# Exploring a minibinder interface on a Streptomyces ankyrin repeat protein

The target, an ankyrin repeat protein from Streptomyces (possibly a single domain of it): MPADELTAAFWSACHGGQLSTARYLLSERVDLDWIGYGAATPLDIALTSRNEDLIAWLRTVGAPTRAELPPA

The starting design, a 75-residue minibinder: SKSPHEEKVERIKEVMKRVAKGVVEEAAKKGKKKTLSDEQIDEIIDQMGFESADDEEAMFEKMKAFFQKVNKALQ

The two are predicted to dock like this:
Amino acid sequence: MPADELTAAFWSACHGGQLSTARYLLSERVDLDWIGYGAATPLDIALTSRNEDLIAWLRTVGAPTRAELPPA
Amino acid sequence: SKSPHEEKVERIKEVMKRVAKGVVEEAAKKGKKKTLSDEQIDEIIDQMGFESADDEEAMFEKMKAFFQKVNKALQ
């Protein structure tokens, strides 16, 4: 499967607050640092979901906010 | 031959199908009684209309809605 589509799916699951879907997708190897629309990483967009379990889990697996990424 | 857009849509549908099947399998391992067949997953994918996404944001919204619908069906 193309990595771009798996990472996009992961980002979208985080946007929707879907922890179980995000956990499954992490087993498929996704880019936690990927910047989606609105200049948001998966963690950034998960913060808009207000699903606290998803947000805490993302921190546990090392997902960064955009501000935490190195400069370009 | 397929256009770059059509190829991307087909890859996205393949990912959606794979993810839905994985989520269904994990739910069954946890003792959930509700499930979705391959045909039901295909019907949901068709309902999303991934072909009609005009831009990246529209595509991501359809993926988000797909995961929400799958997970609601398994609750």
């Amino acid at each position: 499967m193309p990595a771009d589509e798996l990472t996009a799916a992961f980002w979208s699951a985080c946007h929707g607050g879907q922890l179980s879907t995000a956990r499954y997708l992490l087993s498929e190897r996704v880019d936690l640092d990927w910047i989606g629309y609105g200049a948001a990483t998966p963690l950034d967009i998960a913060l808009t979901s207000r699903n606290e379990d998803l947000i805490a889990w993302l921190r546990t697996v090392g997902a960064p906010t955009r501000a935490e990424l190195p400069p370009a | 031959s397929k256009s770059p857009h059509e190829e991307k849509v087909e890859r996205i549908k393949e990912v959606m199908k794979r993810v839905a099947k994985g989520v269904v399998e994990e739910a069954a391992k946890k003792g959930k009684k509700k499930t979705l067949s391959d045909e039901q997953i295909d019907e949901i994918i068709d309902q999303m209309g991934f072909e009609s996404a005009d831009d990246e944001e529209a595509m991501f919204e359809k993926m988000k809605a797909f995961f929400q619908k799958v997970n609601k069906a398994l609750q």

The site consisted mostly of target helices, bordered by loops bearing Gln18, Trp34 and Tyr37. The binder's first helix lay along the target's Glu5, Leu6, Thr21, Tyr24, Leu25 and Glu28. Its third helix ran from the target's Trp11, Trp34 and Tyr37, over the small residues Ala8, Ala9, Ser12 and Ala13, to Gln18 and Ser20.

All structures, and all verdicts on whether a substitution strengthened, weakened or maintained binding, came from computation rather than measurement. Each candidate was made from the best design so far and compared with it. Substitutions always refer to the binder.

## Glu14Leu

Glu14Leu was expected to make little difference. The glutamate, in the first helix, had no consistent partner, whereas leucine rested against the target's Met1. A hydrophobic contact with a chain end, which is often mobile, may be worth little. The starting design was kept.

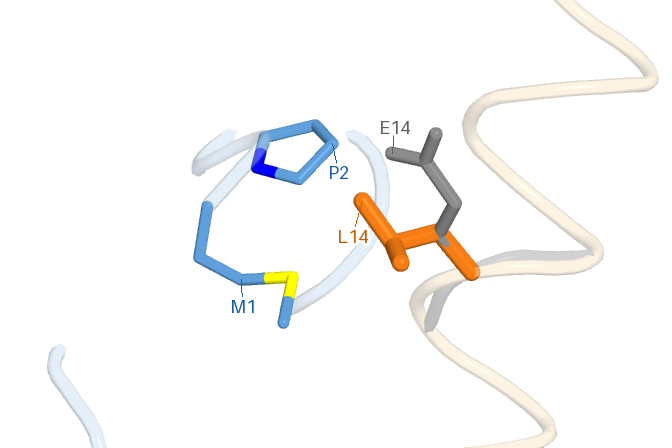
Glu14Leu near the target's Met1 and Pro2, with the old side chain in gray, the new one in orange and target residues in blue. These views use one predicted model apiece and draw its polar contacts as dashes; some don't hold up in repeat predictions, and the text doesn't count them.

## Arg11Ile and Arg18Ser

Together, Arg11Ile and Arg18Ser were expected to hurt badly. These first-helix arginines had formed salt bridges with the target's Glu5 and Glu28, respectively. Isoleucine still touched Glu5 but could not pair with its charge, and serine only grazed the target's Tyr24. Two third-helix contacts also disappeared. Losing both charge pairs was a plausible cause, though neither substitution was tested alone.

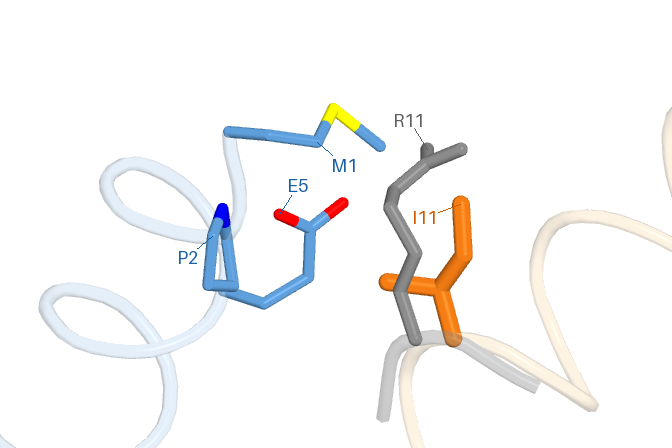
Arg11Ile beside the target's Met1, Pro2 and Glu5.

## Lys8Glu and Phe60His

Lys8Glu with Phe60His left predicted binding about level. The lysine had only brushed the target's Glu5, and its replacement found no stable partner. In the third helix, histidine preserved phenylalanine's contacts with the target's Ala8, Trp11, Trp34 and Tyr37, kept the backbone hydrogen bond to Ser12, and added another bond to that serine. A more polar ring seemed acceptable here, but the pair was not adopted.

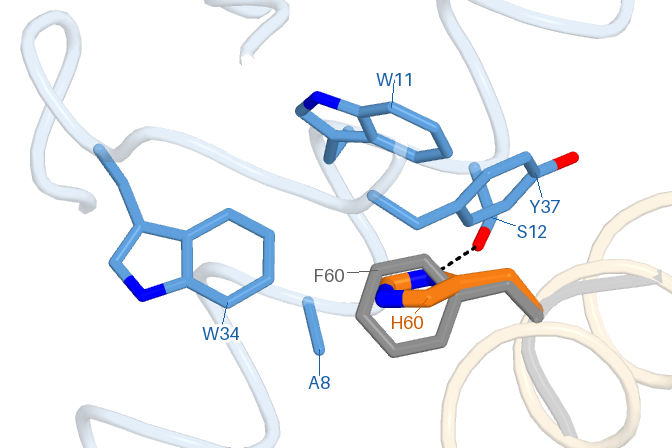
Phe60His among the target's Ala8, Trp11, Ser12, Trp34 and Tyr37.

## Met63Gln

Met63Gln was expected to hurt. Methionine had reached from the third helix to cover the target's Ala8 and Ala9. Glutamine traded that packing for a hydrogen bond to the Ala9 backbone, and the binder's Phe60 lost its backbone bond to the target's Ser12. Alanine methyl groups probably favored a nonpolar neighbor over an amide, which is costly to strip of water.

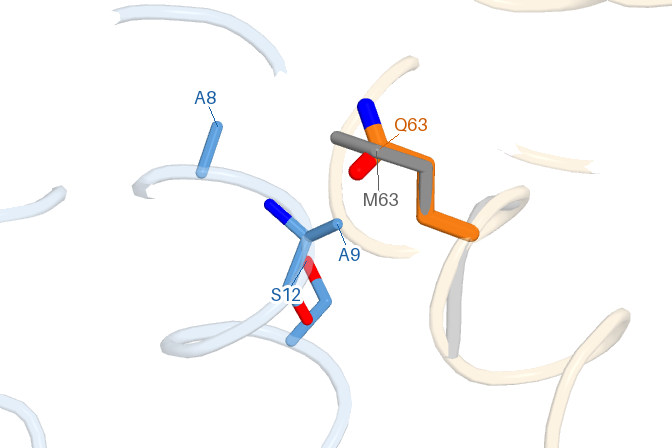
Met63Gln facing the target's Ala8, Ala9 and Ser12.

## Phe60Pro and Lys64Arg

The combination of Phe60Pro and Lys64Arg was predicted to hurt. Proline retained the backbone bond to the target's Ser12 but packed only against Trp11. Arginine, like the lysine before it, lay against the target's His15 and Gly16, and added a hydrogen bond to His15. Proline may have strained the helix, but the arginine could also have contributed.

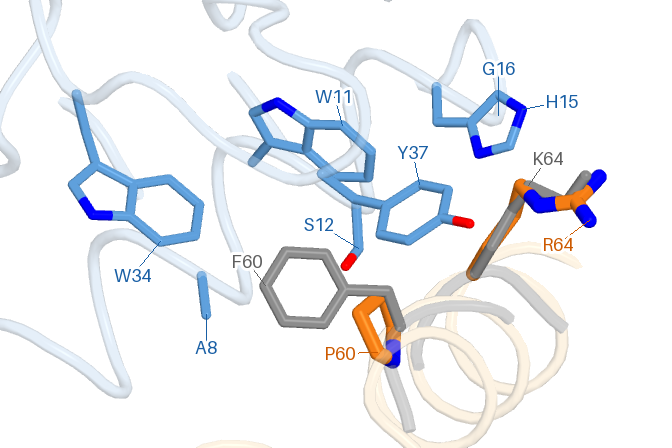
Phe60Pro and Lys64Arg with target residues including Trp11, Ser12, His15 and Gly16.

## Phe60Ala

No appreciable change was expected from Phe60Ala. Alanine gave up the target's Ala8 and Trp34 while retaining Trp11, Tyr37 and the backbone bond to Ser12. Despite its many contacts, the phenyl ring appeared dispensable. The starting design remained the best design so far.

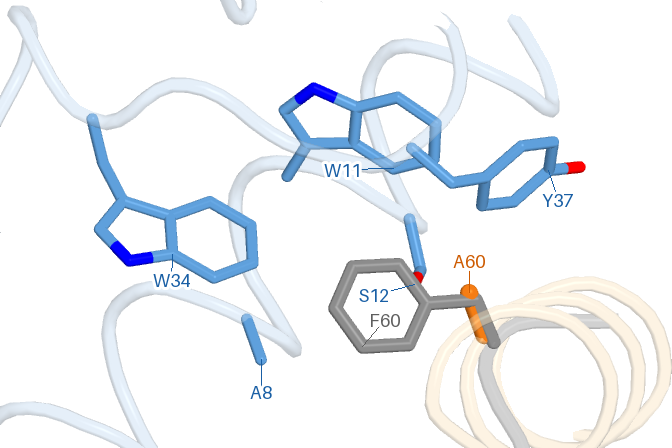
Phe60Ala near the target's Ala8, Trp11, Ser12, Trp34 and Tyr37.

## Gly22Trp and Lys64Ser

A large loss of binding was predicted for Gly22Trp with Lys64Ser. In the first helix, glycine had scarcely met the target's Tyr24, whereas tryptophan pressed against both Tyr24 and Ser20. Serine was too short to reproduce lysine's packing on the target's His15 and Gly16. The binder's Val23 and Asn71 also lost contacts, suggesting that the bulky ring, the shortened side chain or both had shifted the fit.

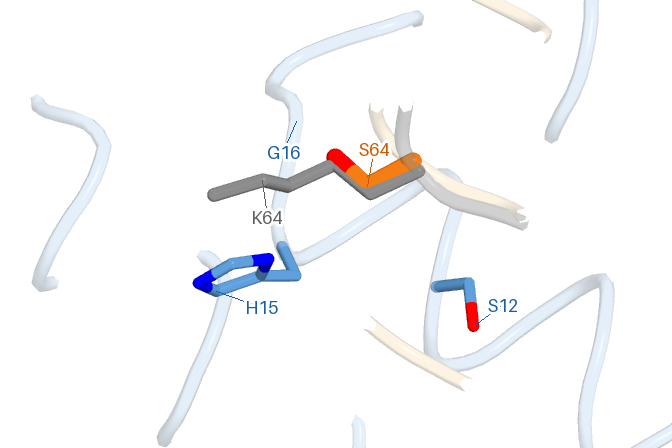
Lys64Ser opposite the target's Ser12, His15 and Gly16.

## Val19Thr

Val19Thr was expected to help. Threonine has nearly valine's shape, with a hydroxyl replacing one methyl, and it occupied the same first-helix spot against the target's Tyr24 and Leu25. The binder's Glu14 and Val15 gained contact with the target's Pro2, while its Arg18 lost the salt bridge to Glu28. These small shifts did not clearly explain the gain. This candidate became the best design so far, and Thr19 was carried forward.

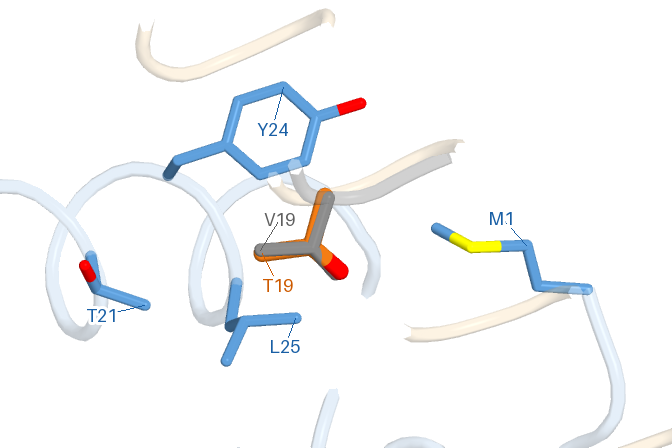
Val19Thr with the target's Met1, Thr21, Tyr24 and Leu25.

## Val15Lys and Arg18Leu

Val15Lys and Arg18Leu were jointly expected to hurt severely. Valine had nestled among the target's Met1, Pro2, Glu5 and Leu6, of which lysine retained only Leu6. Leucine gave up arginine's contact with Met1 and hardly reached the target's Tyr24. A charge probably suited valine's largely nonpolar niche poorly, although the two effects could not be separated.

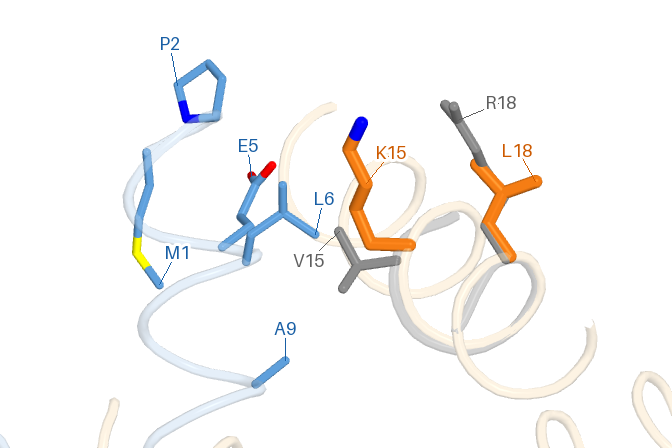
Val15Lys and Arg18Leu near the target's Met1, Pro2, Glu5, Leu6 and Ala9.

## Arg11Tyr and Phe60Val

Pairing Arg11Tyr with Phe60Val was predicted to hurt greatly. No reliable bound arrangement emerged, so the new contacts were unknown. Tyrosine could not replace arginine's salt bridge to the target's Glu5, and valine, which branches close to the backbone, is less suited to helices than phenylalanine. Either could have mattered.

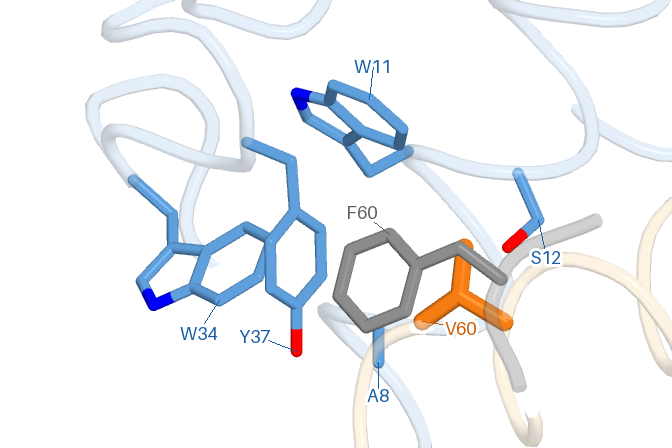
Phe60Val with the target's Ala8, Trp11, Ser12, Trp34 and Tyr37.

## Glu14Arg

Glu14Arg was expected neither to help nor to hurt. Contact moved from the target's Pro2 to Met1, and the binder's Arg18 regained its bridge to the target's Glu28. With acidic, hydrophobic and basic residues faring alike, position 14 looked permissive. Glutamate stayed.

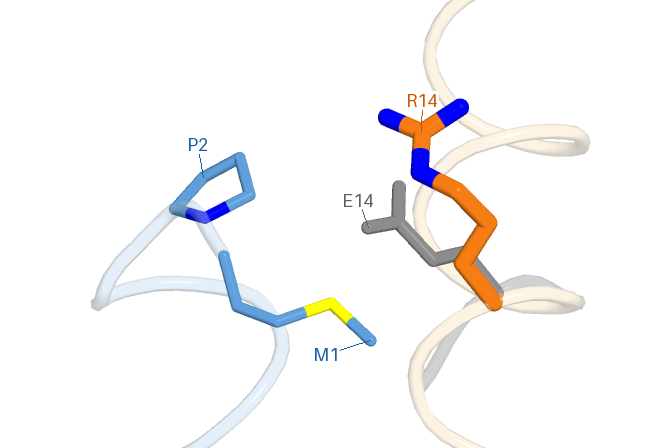
Glu14Arg beside the target's Met1 and Pro2.

## Lys64Thr

On its own, Lys64Thr was expected to hurt. Threonine hydrogen-bonded to the target's His15 and the Ser12 backbone and still packed against His15, but no longer reached Gly16. Two first-helix contacts with the start of the target chain also vanished. The new bonds apparently could not replace the fit of lysine's long, slender side chain.

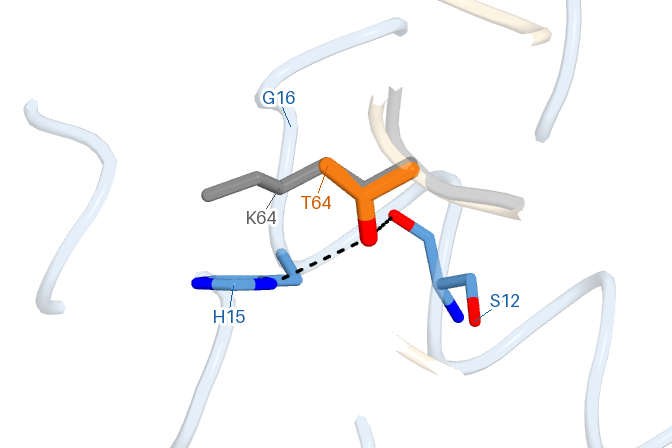
Lys64Thr next to the target's Ser12, His15 and Gly16.

## Phe60Leu and Asn71Thr

Phe60Leu together with Asn71Thr was predicted to help. Phenylalanine had by then been touching the target's Ala8, Trp11 and Trp34; leucine kept these and restored the Tyr37 contact and the backbone bond to Ser12. Further along the third helix, threonine maintained asparagine's packing and hydrogen bond with the target's Gln18 but dropped the bond to Thr21. The binder's Glu56 now met the target's Trp34, and its Phe67 reached Leu25.

The helix may have settled more snugly, though neither substitution could be credited alone. Both joined Thr19 in the best design so far.

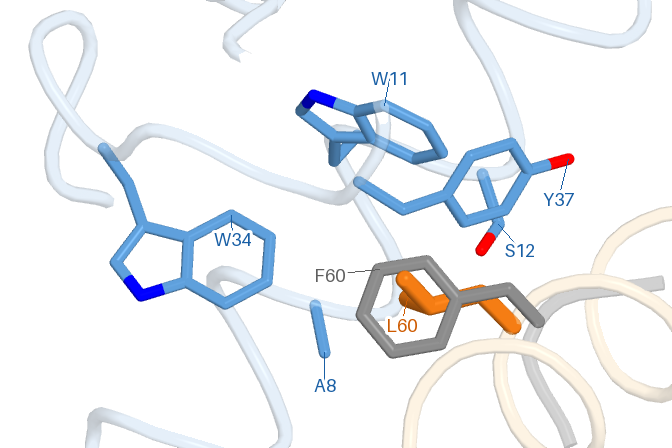
Phe60Leu among the target's Ala8, Trp11, Ser12, Trp34 and Tyr37.

## Glu56Asp and Lys64Arg

Weaker binding was expected from Glu56Asp with Lys64Arg. The shorter acid at third-helix position 56 touched the target's Tyr37 instead of Trp34, while arginine retained lysine's contacts with His15 and Gly16. The binder's Glu61 lost its hydrogen bond to Tyr37, and its Phe67 lost Leu25. Arg64 had now appeared in two unfavorable pairs, which cast suspicion on it without isolating its effect.

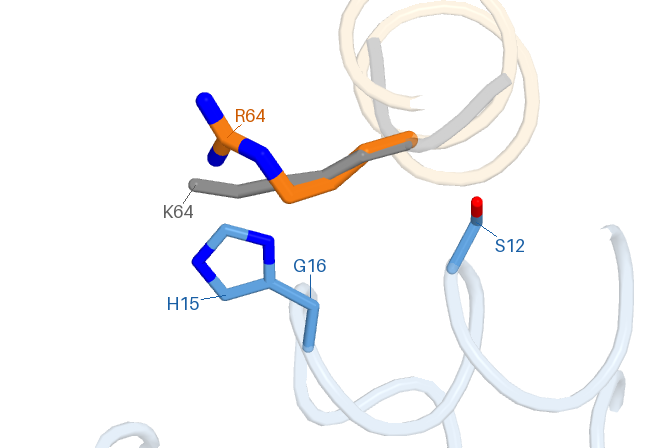
Lys64Arg by the target's Ser12, His15 and Gly16.

## Ile12Leu and Phe67Leu

Ile12Leu plus Phe67Leu was expected to hurt substantially. In the first helix, isoleucine's packing against the target's Glu5 dwindled to a glancing touch. In the third, phenylalanine had spanned the target's Ala9, Ser12, Ala13, Thr21 and Leu25, and leucine missed Ala9 and Leu25. The binder's Thr19 also lost the target's Tyr24. An underfilled hollow at position 67 was a reasonable explanation, though Ile12Leu may have shared the blame.

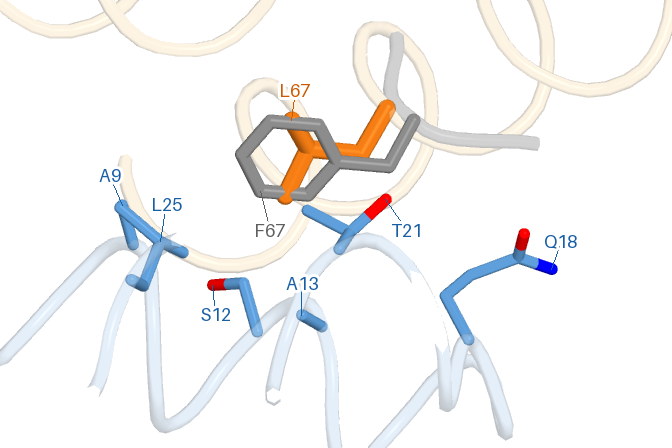
Phe67Leu with target residues including Ala9, Ser12, Ala13, Thr21 and Leu25.

## Leu60Gln

The prediction for Leu60Gln was that it would hurt. Glutamine kept the target's Trp11, Trp34 and Tyr37 and the backbone bond to Ser12, but lost Ala8, and the binder's Glu56 left Trp34. Leucine probably suited this aromatic patch better than an amide did. Still, alanine had also lost Ala8 and histidine was also polar, and both had been tolerated in place of phenylalanine, so neither feature alone gave a general rule.

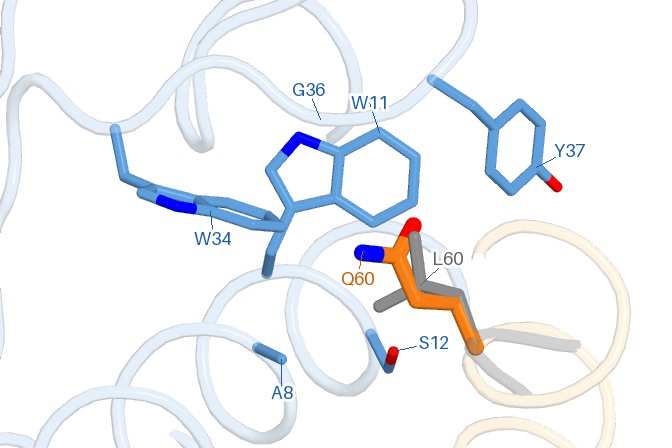
Leu60Gln near the target's Ala8, Trp11, Ser12, Trp34 and Tyr37.

## Arg18His and Phe67Tyr

Arg18His combined with Phe67Tyr was expected to hurt markedly. The binder could not be placed with confidence, leaving only the old contacts to reason from. Histidine, shorter and mostly uncharged, was unlikely to reproduce arginine's bridge to the target's Glu28. Tyrosine's hydroxyl may have crowded the hollow that phenylalanine filled.

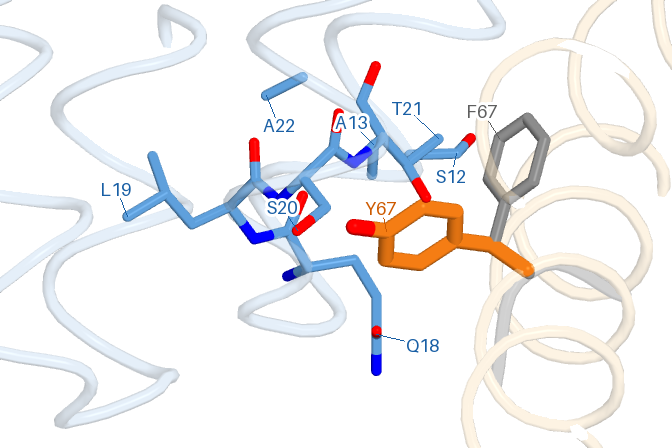
Phe67Tyr, laid onto the earlier design's pose, near target residues including Ser12, Ala13, Gln18 and Thr21.

## Glu61Arg

Predicted binding was essentially unchanged by Glu61Arg. This third-helix glutamate had hydrogen-bonded to the target's Tyr37, whereas arginine packed against it. The two interactions seemed interchangeable, and glutamate was retained.

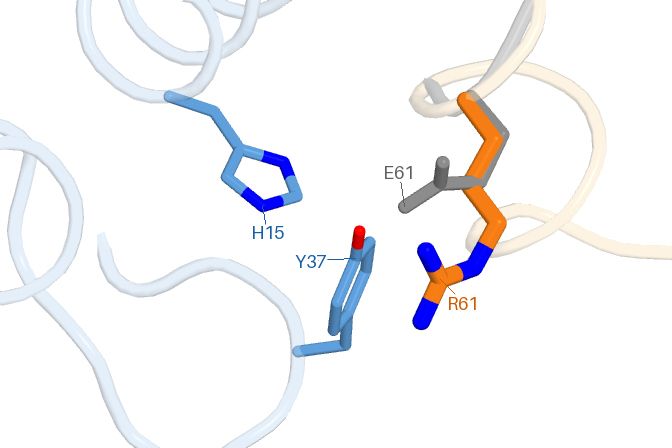
Glu61Arg alongside the target's His15 and Tyr37.

## The final design

The best design overall carried Val19Thr, Phe60Leu and Asn71Thr. It was predicted to bind better than the starting design, with a confidently modelled interface.

Its sequence: SKSPHEEKVERIKEVMKRTAKGVVEEAAKKGKKKTLSDEQIDEIIDQMGFESADDEEAMLEKMKAFFQKVTKALQ

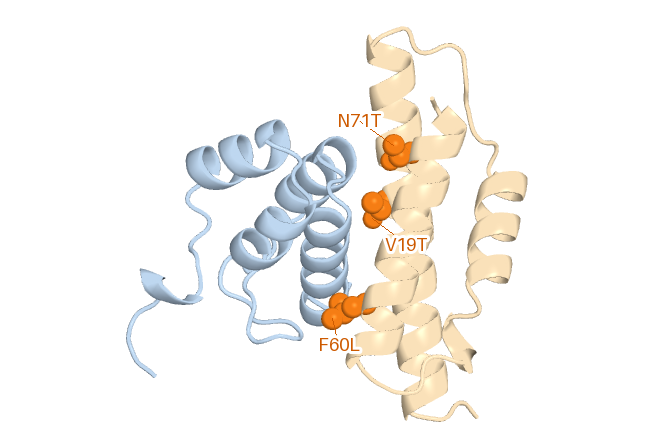
The whole final complex, with the target in pale blue, the binder in pale orange and side chains that differ from the start as orange spheres.

## What this target wants from a binder

On the binder's third helix, the predictions favored nonpolar Met63 over the target's Ala8 and Ala9, and long Lys64 along His15 and Gly16; glutamine and threonine, respectively, each hurt. Phe67 appeared to anchor the hollow between the target's Ala9 and Leu25, though it was only changed in pairs. Leu60 against the target's aromatic patch and Thr71 at Gln18 were favored together. Position 60 did not need a large ring, but glutamine was inferior to leucine, and proline and valine remained suspect.

On the first helix, the predictions favored small Thr19 against the target's Tyr24 and Leu25. Paired substitutions also argued for keeping Arg11 and Arg18 opposite the target's Glu5 and Glu28, keeping compact, nonpolar Ile12 and Val15, and avoiding bulk at position 22. Binder positions 14 and 61 tolerated charge reversal. Overall, the predictions favored preserving close packing and charge pairing, and avoiding the sacrifice of that packing for an extra hydrogen bond.